# Mutating a minibinder against FlbD

The target is the flagellar protein FlbD from Bacilli, or possibly one domain of it.

Target sequence: MIHLTRMNGISFHLNAIMIEVIEATPDTVITLVSGRKYIVREHADEVIDQITRYYRSIGLVGNIASQVGGGHLE

Starting minibinder: SSSKVYVVFLGPDGRFFAVQKGVPPEDDDPETLRLKIKRFERIKKRLEKQLKKADDSEKNKKKKRDLKENIKVAKKMLKKLKAKLKEKEQ

Structure prediction before any mutation:
């Protein structure tokens, strides 16, 4: 679970592996595989960082070459 | 124009999937769907391996619960992705 904040200030949790899309328009919009959307106060970089930390905590990854801000790994 | 960042999934070996630009992914193309399915299958296998490694001690109780929950979520996501792929291959 990662911890996020809606635009109205109410906090909530999402399962990180359900996240399909993160859009950085002026707002951060998260789309789940289910098609549900959330607009959150956190920047896309923080959302990615929380996902990375969660994956590490449950043993999904040992070392992560994280990329922030819409980059890609080669 | 608007820049869009898509973080698809974090693979078991620490790789992020590429960012899609331009179009929101309401309908992924079949190649993208196959990549997502392959990575979720690897995620599920790694979660199952971690679950088998975790003994029944009290210190592992929360970790085992989290692993079981994530395996269930990965199965649901695989079912959804495979259905999307089948629909697009008609």
């Amino acid at each position: 679970m990662i911890h996020l904040t809606r635009m109205n200030g109410i906090s909530f949790h999402l399962n990180a592996i359900m996240i399909e899309v993160i859009e950085a328009t002026p707002d951060t919009v998260i789309t789940l595989v289910s098609g549900r959307k959330y607009i959150v106060r956190e920047h896309a970089d923080e959302v990615i960082d929380q996902i990375t930390r969660y994956y590490r905590s449950i043993g999904l990854v040992g070392n992560i070459a994280s990329q922030v801000g819409g980059g890609h790994l080669e | 124009s608007s820049s869009k960042v898509y973080v698809v999934f974090l693979g078991p070996d620490g790789r992020f999937f590429a960012v899609q630009k331009g179009v929101p992914p309401e309908d992924d193309d079949p190649e993208t769907l196959r990549l997502k399915i392959k990575r979720f299958e690897r995620i599920k296998k790694r979660l199952e391996k971690q679950l088998k490694k975790a003994d029944d001690s009290e210190k592992n109780k929360k970790k085992k619960r989290d692993l079981k929950e994530n395996i269930k979520v990965a199965k649901k996501m695989l079912k959804k992705l495979k259905a999307k792929l089948k629909e697009k291959e008609q």

All structures and binding effects here are computed, not measured, and may be mistaken.

## The binder's N-terminus, strands and first helix

Step 1 introduces S2N + S3H, and the resulting binder is predicted to bind more avidly than its parent, the starting design. In the binder's N-terminal loop, Ser3 only grazes target Ala24, whereas His3 rests against target Thr25, and Asn2 now brushes that alanine. The larger side chains may help this end settle. Both mutations carry forward.

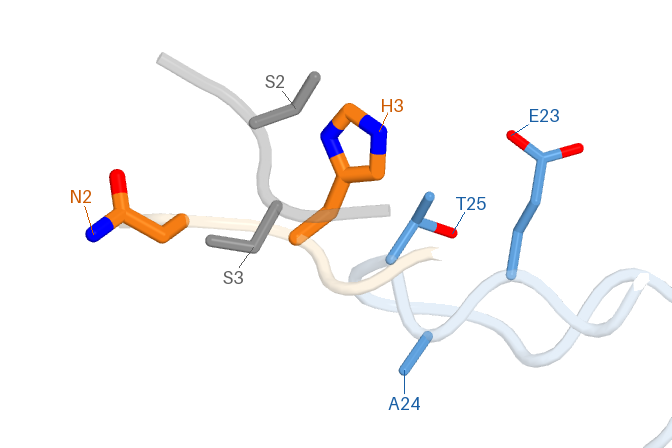
S2N + S3H near target Glu23, Ala24 and Thr25, with old side chains in gray, new ones in orange and target residues in blue. Dashes in these pictures mark polar contacts in a single prediction; the text follows the consensus of the predictions, so the two can differ.

Step 2, F16W + R39N, gives a modelled interface that is plausibly less stable. On binder strand 2, Trp16 keeps target Ile51 and Tyr55 but trades Val61 for Thr52. In helix 1, Asn39 loses the arginine's hydrogen bond to the backbone of target Ile19. The binder also repositions, perhaps to accommodate the bulky indole. The parent stays.

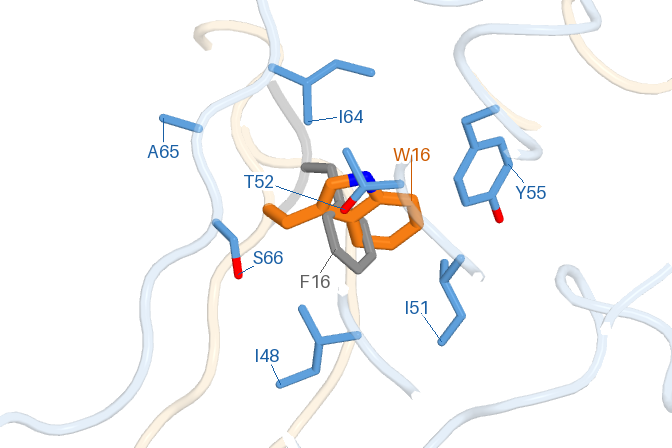
F16W beside target Ile48, Ile51, Thr52 and Tyr55.

With F17A + I43L in step 3, predicted binding appears greatly enhanced. The contacts do not explain this: Ala17 on strand 2 gives up the phenylalanine's contact with target Val68, and Leu43 in helix 1 meets target Ile17 just as the isoleucine did. Binder Leu35 gains target Glu74, but other contacts disappear. The pair joins the parent.

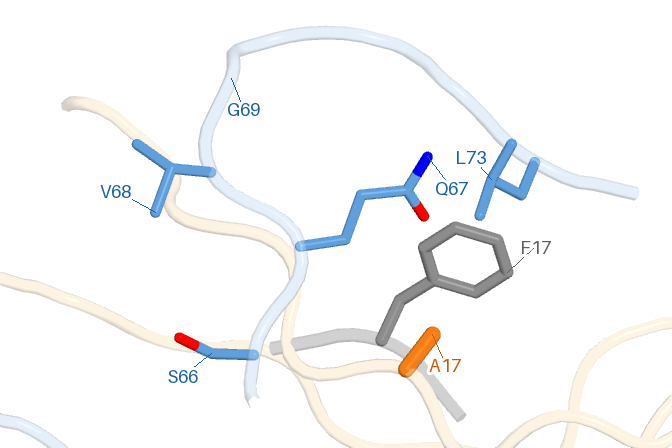
F17A near target Gln67, Val68 and Leu73.

Step 4 makes A18V + R46A, and this binder is expected to bind more avidly than the parent. Val18 on strand 2 keeps target Ile48 and adds Ile64, although the backbone hydrogen bond to target Gln67 goes. A branched hydrophobic side chain plausibly fills this greasy spot better than a methyl group. Binder position 46, in helix 1, only skims target Leu60 either way. Both mutations are kept.

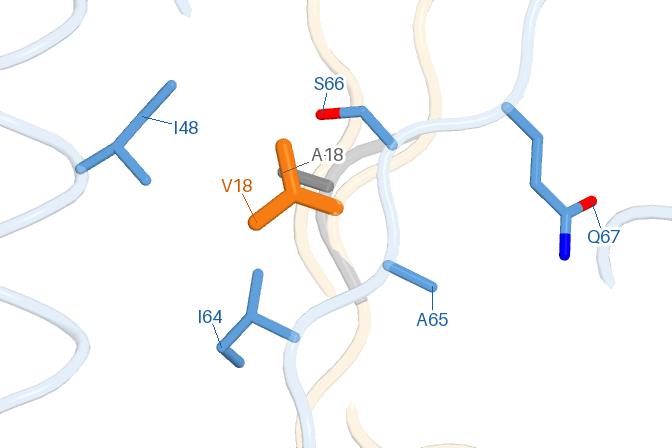
A18V with target Ile48, Ile64 and Gln67.

After V8A + P12R in step 5, the computed interface is plausibly less stable. Ala8 on strand 1 preserves the backbone hydrogen bond to target Glu20, but alanine favors strands less than valine does. In the following loop, Arg12 loses the proline's faint contact with target Glu74. Binder Phe9 and Val19 also release target Glu74 and Leu73, respectively, suggesting a looser hold on the target's C-terminal tail. The pair is dropped.

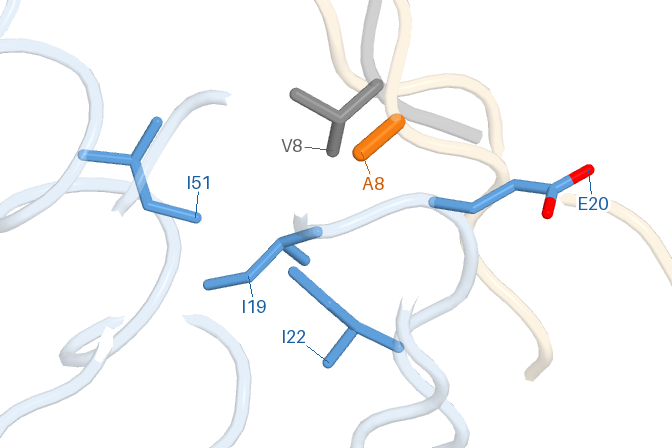
V8A beside target Ile19, Glu20, Ile22 and Ile51.

In the presence of A17G + Q50Y, step 6, predicted binding appears greatly diminished. Binder Gln50 in helix 1 lies against target Gly59 and hydrogen-bonds to its backbone; Tyr50 instead bonds to the backbone of target Ser57 and leans on Ile58. Neither Ala17 nor Gly17 holds the target, but glycine may loosen strand 2. Binder Phe9 and Val19 both lose the target's tail. The parent is unchanged.

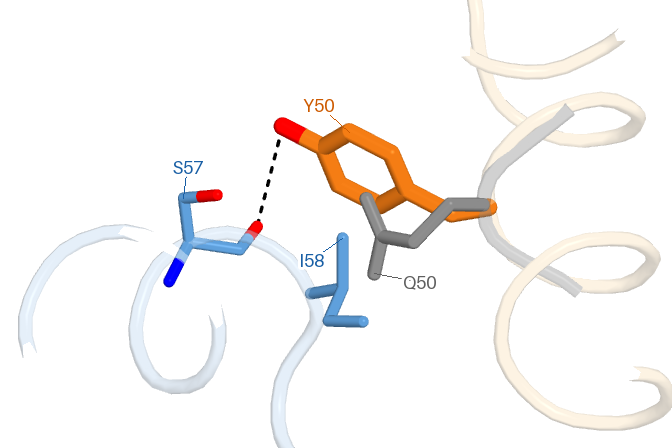
Q50Y near target Ser57 and Ile58, with the old binder superimposed on the new pose.

The binder from step 7, F16L + K36R, is predicted to bind more avidly than the parent. In the current parent, Phe16 contacts target Thr52 and Tyr55; Leu16 reaches Ile51 and Val61 as well. Its flexible, branched shape may fit this hydrophobic patch better than a flat ring. Arg36 in helix 1 retains the lysine's salt bridge to target Glu20, while binder Leu10 and Leu47 gain target Tyr55 and Leu60, respectively. Both mutations carry forward.

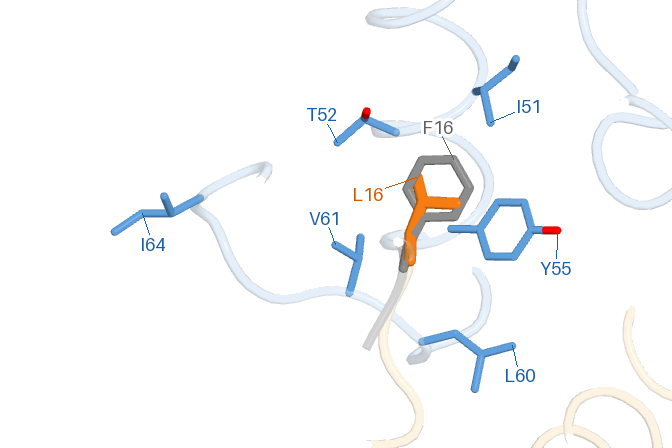
F16L among target Ile51, Thr52, Tyr55 and Val61.

## The paired strands and their surroundings

Step 8, Y6F + K52A, leaves the modelled interface plausibly as stable as before. On strand 1, Phe6 keeps the backbone hydrogen bond to target Ile22 and the contacts with Ala44 and Ile48, though it no longer nestles against Ile22. The tyrosine hydroxyl seems dispensable here. Binder position 52 in helix 1 makes no lasting target contact with either side chain. The parent stays.

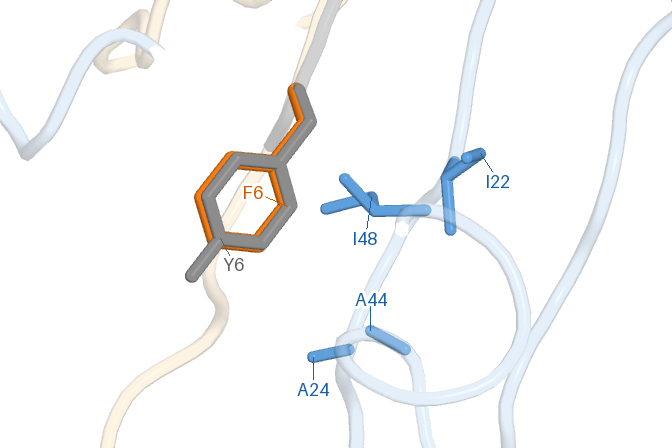
Y6F beside target Ile22, Ala44 and Ile48.

With K4R + Y6F in step 9, predicted binding appears unaffected. Arg4 on strand 1 retains the backbone hydrogen bond to target Ala24 and now also lies against that residue. Phe6 keeps all of the tyrosine's partners this time. Such conservative swaps leave the strand pairing intact, which may be why little changes. Neither is adopted.

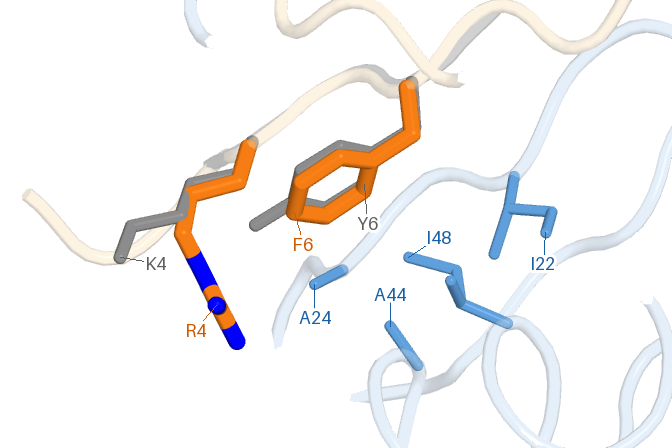
K4R + Y6F alongside target Ile22, Ala24, Ala44 and Ile48.

Step 10 combines K4R + V8I, and the binder is expected to bind about as avidly as the parent. Arg4 behaves as before. Binder Ile8 keeps the valine's backbone bond to target Glu20 and its contact with Ile22, and its extra carbon reaches target Ile51. There seems to be room for isoleucine, but no evident reward, so the parent remains.

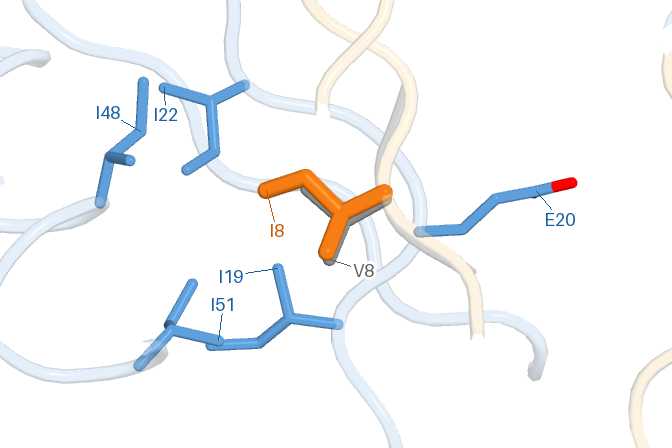
V8I with target Glu20, Ile22 and Ile51.

After L16F + N70D in step 11, the computed interface is plausibly far less stable. The restored Phe16 keeps target Tyr55 but leaves Ile51, Thr52 and Val61, touching Leu60 and forming backbone bonds to Leu60 and Gly62. In helix 2, Asp70 keeps the asparagine's hydrogen bond to target Tyr54 but loses the one to Asn15 and the contact with Ile17. Unlike an amide, its carboxylate cannot donate a hydrogen bond, and charge is costly to bury. Either mutation could be responsible, and both are discarded.

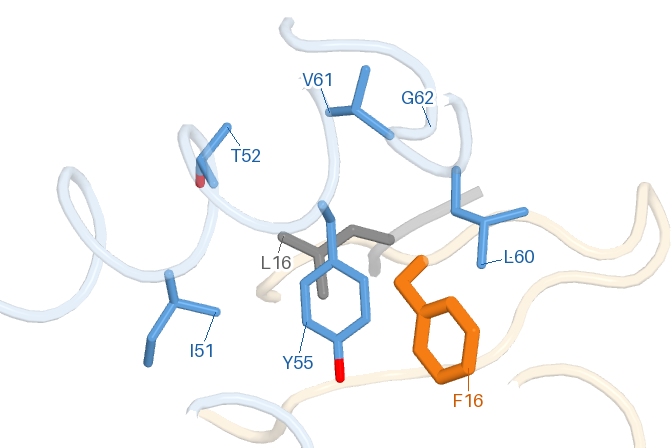
L16F near target Ile51, Tyr55, Leu60 and Gly62.

In step 12, with Y6F + V8I, predicted binding appears diminished. Both residues keep their backbone bonds, but neither side chain now rests on target Ile22, and Ile8 turns to target Ile19 and Glu20. Binder Lys38 also loses its salt bridge to target Glu74. Each mutation was tolerated in other pairings, so these neighbors on one face of the strand may interfere when changed together. The parent stays.

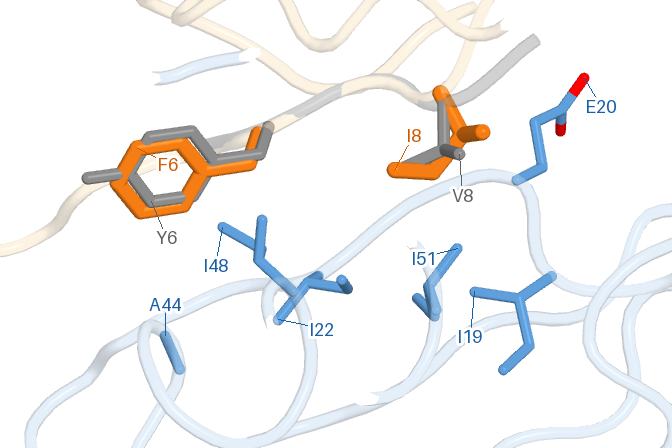
Y6F + V8I beside target Ile19, Glu20, Ile22 and Ile48.

Step 13 brings Y6T + L35P, and this binder is predicted to bind far less avidly than the parent. Thr6 keeps its backbone bond, but the short side chain reaches only target Ile48, leaving Ile22 and Ala44. Pro35 loses the leucine's contact with target Glu74 and, lacking an amide hydrogen, may distort helix 1. Both are plausible liabilities, and neither is kept.

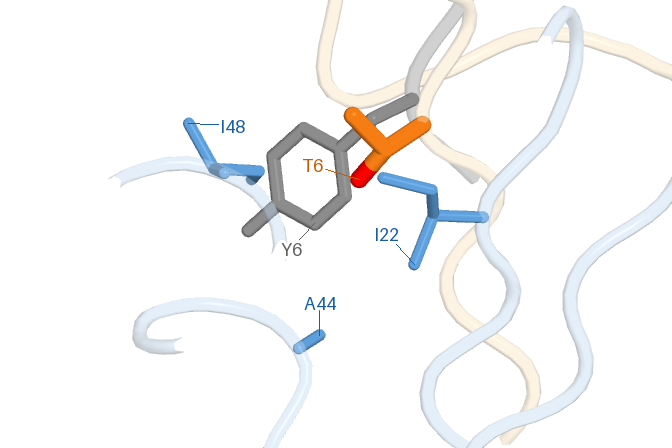
Y6T near target Ile22, Ala44 and Ile48.

## The target's hydrophobic patches and tail

Step 14, L16V + R36I, yields a modelled interface that is plausibly much less stable. The shorter Val16 keeps target Tyr55 but loses Ile51, Thr52 and Val61, moving to Leu60 much as phenylalanine did in step 11. Binder Ile36 touches target Glu20 and Val33 but cannot form the salt bridge. Poorer filling and a lost charge pair could each contribute. The parent is retained.

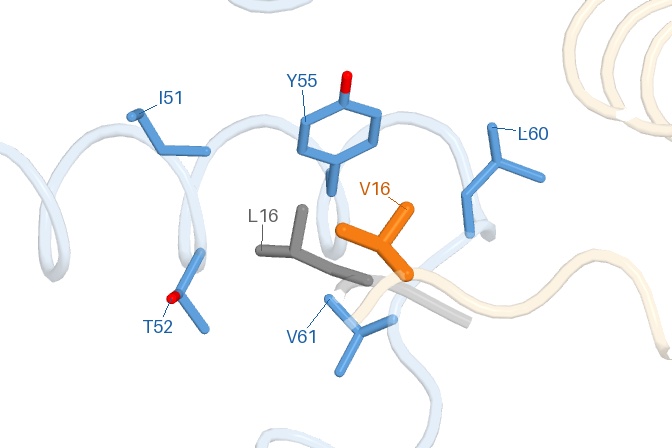
L16V among target Ile51, Tyr55, Leu60 and Val61.

With V8I + Q20E in step 15, predicted binding appears unaffected. Binder Ile8 again adds target Ile51 while holding Ile22. On binder strand 2, Gln20 barely meets target Gln67, and Glu20 only brushes Gln67 and Val68, so the new charge is probably too peripheral to matter. The pair is not adopted.

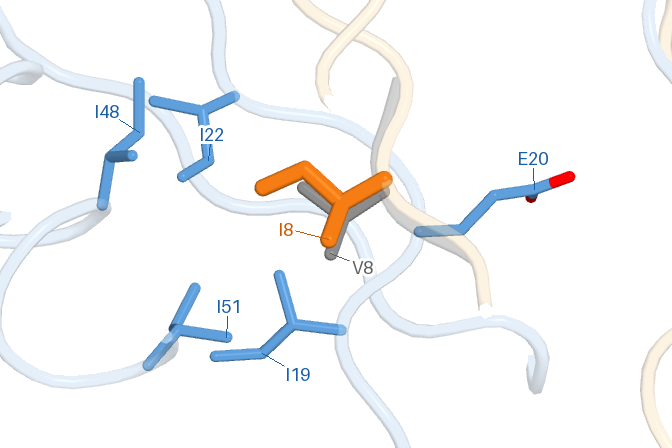
V8I next to target Glu20, Ile22 and Ile51.

The binder with H3Y + L16H, step 16, is expected to bind far less avidly than the parent. Binder His3 hydrogen-bonds to target Glu23 and rests on Thr25, whereas Tyr3 merely grazes Ala24. His16 keeps target Thr52 and Val61 but loses Ile51 and Tyr55; a polar imidazole is probably ill suited to these nonpolar surfaces. Both mutations are dropped.

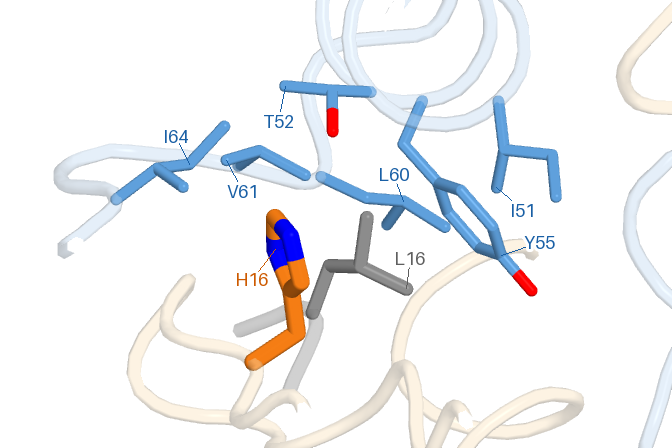
L16H among target Ile51, Thr52, Tyr55 and Val61.

After P12R + L43F in step 17, the computed interface is plausibly far less stable. Locally, both look like gains: Arg12 forms a salt bridge with target Glu74, and Phe43 adds target Tyr55 and Leu60 to Ile17. Yet binder Leu10 loses target Tyr55, and Val19 loses target Leu73. The larger ring may crowd its neighbors, or the loop may need proline's rigidity, since step 5 also fares worse without it. The parent stays.

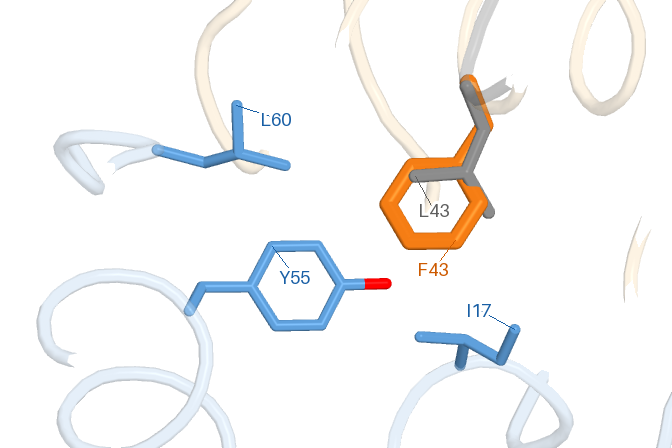
L43F with target Ile17, Tyr55 and Leu60.

In the presence of F9M + K38Y, step 18, predicted binding appears diminished. Met9 on strand 1 loses the phenylalanine's contact with target Leu73, and Tyr38 in helix 1 loses the lysine's salt bridge to target Glu74. Neither finds a lasting replacement, which probably loosens the target's tail. The pair is discarded.

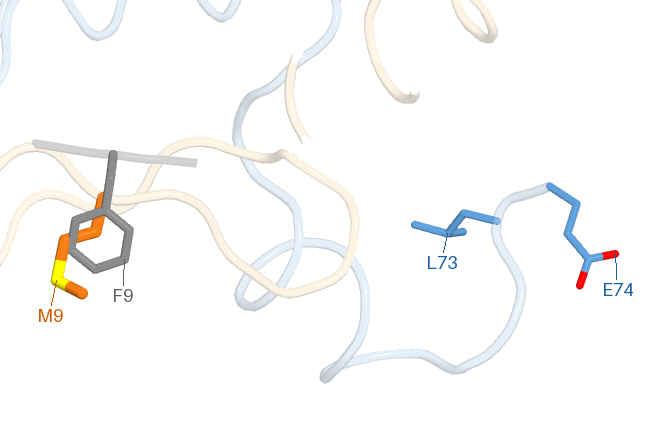
F9M near target Leu73 and Glu74.

## The interface as a whole

The best design is the parent from step 7, carrying S2N + S3H + F16L + F17A + A18V + K36R + I43L + R46A. It is predicted to bind far better than the starting design, with a confidently modelled interface.

Final minibinder: SNHKVYVVFLGPDGRLAVVQKGVPPEDDDPETLRLRIKRFERLKKALEKQLKKADDSEKNKKKKRDLKENIKVAKKMLKKLKAKLKEKEQ

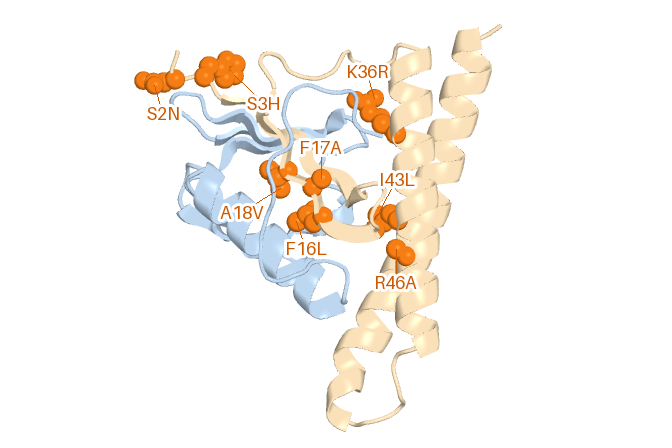
The final complex, with the target in pale blue, the binder in pale orange and side chains that differ from the start as orange spheres.

Because every step changes two residues, preferences at single positions are inferences. The predictions favor a binder strand paired with the target's, through backbone bonds from binder positions 4, 6 and 8 to target Ala24, Ile22 and Glu20. Position 6 suits an aromatic ring and position 8 a branched hydrophobic residue, though Y6F and V8I are best not combined. Binder His3 anchors the end at target Glu23 and Thr25.

On the target's helical surface, the predictions favor medium-sized aliphatic side chains from the binder: Leu16 against target Ile51, Thr52, Tyr55 and Val61, Val18 against target Ile48, and Leu43 against target Ile17. Binder Val73 and Met77, never varied, cover target Met18. Among polar contacts, the favored designs keep a positive charge at binder position 36 for target Glu20, and the amides of binder Gln50 and Asn70 for target Gly59 and for Asn15 and Tyr54, respectively.

The target's tail also seems to want holding, with binder Phe9 and Val19 on Leu73, and binder Pro12, Leu35 and Lys38 at Glu74. Many of the less favored designs lose part of this grip. The predictions argue against aromatic, polar or shorter replacements for binder Leu16, glycine in strand 2, proline at position 35, and extra bulk that gains local contacts while displacing established ones.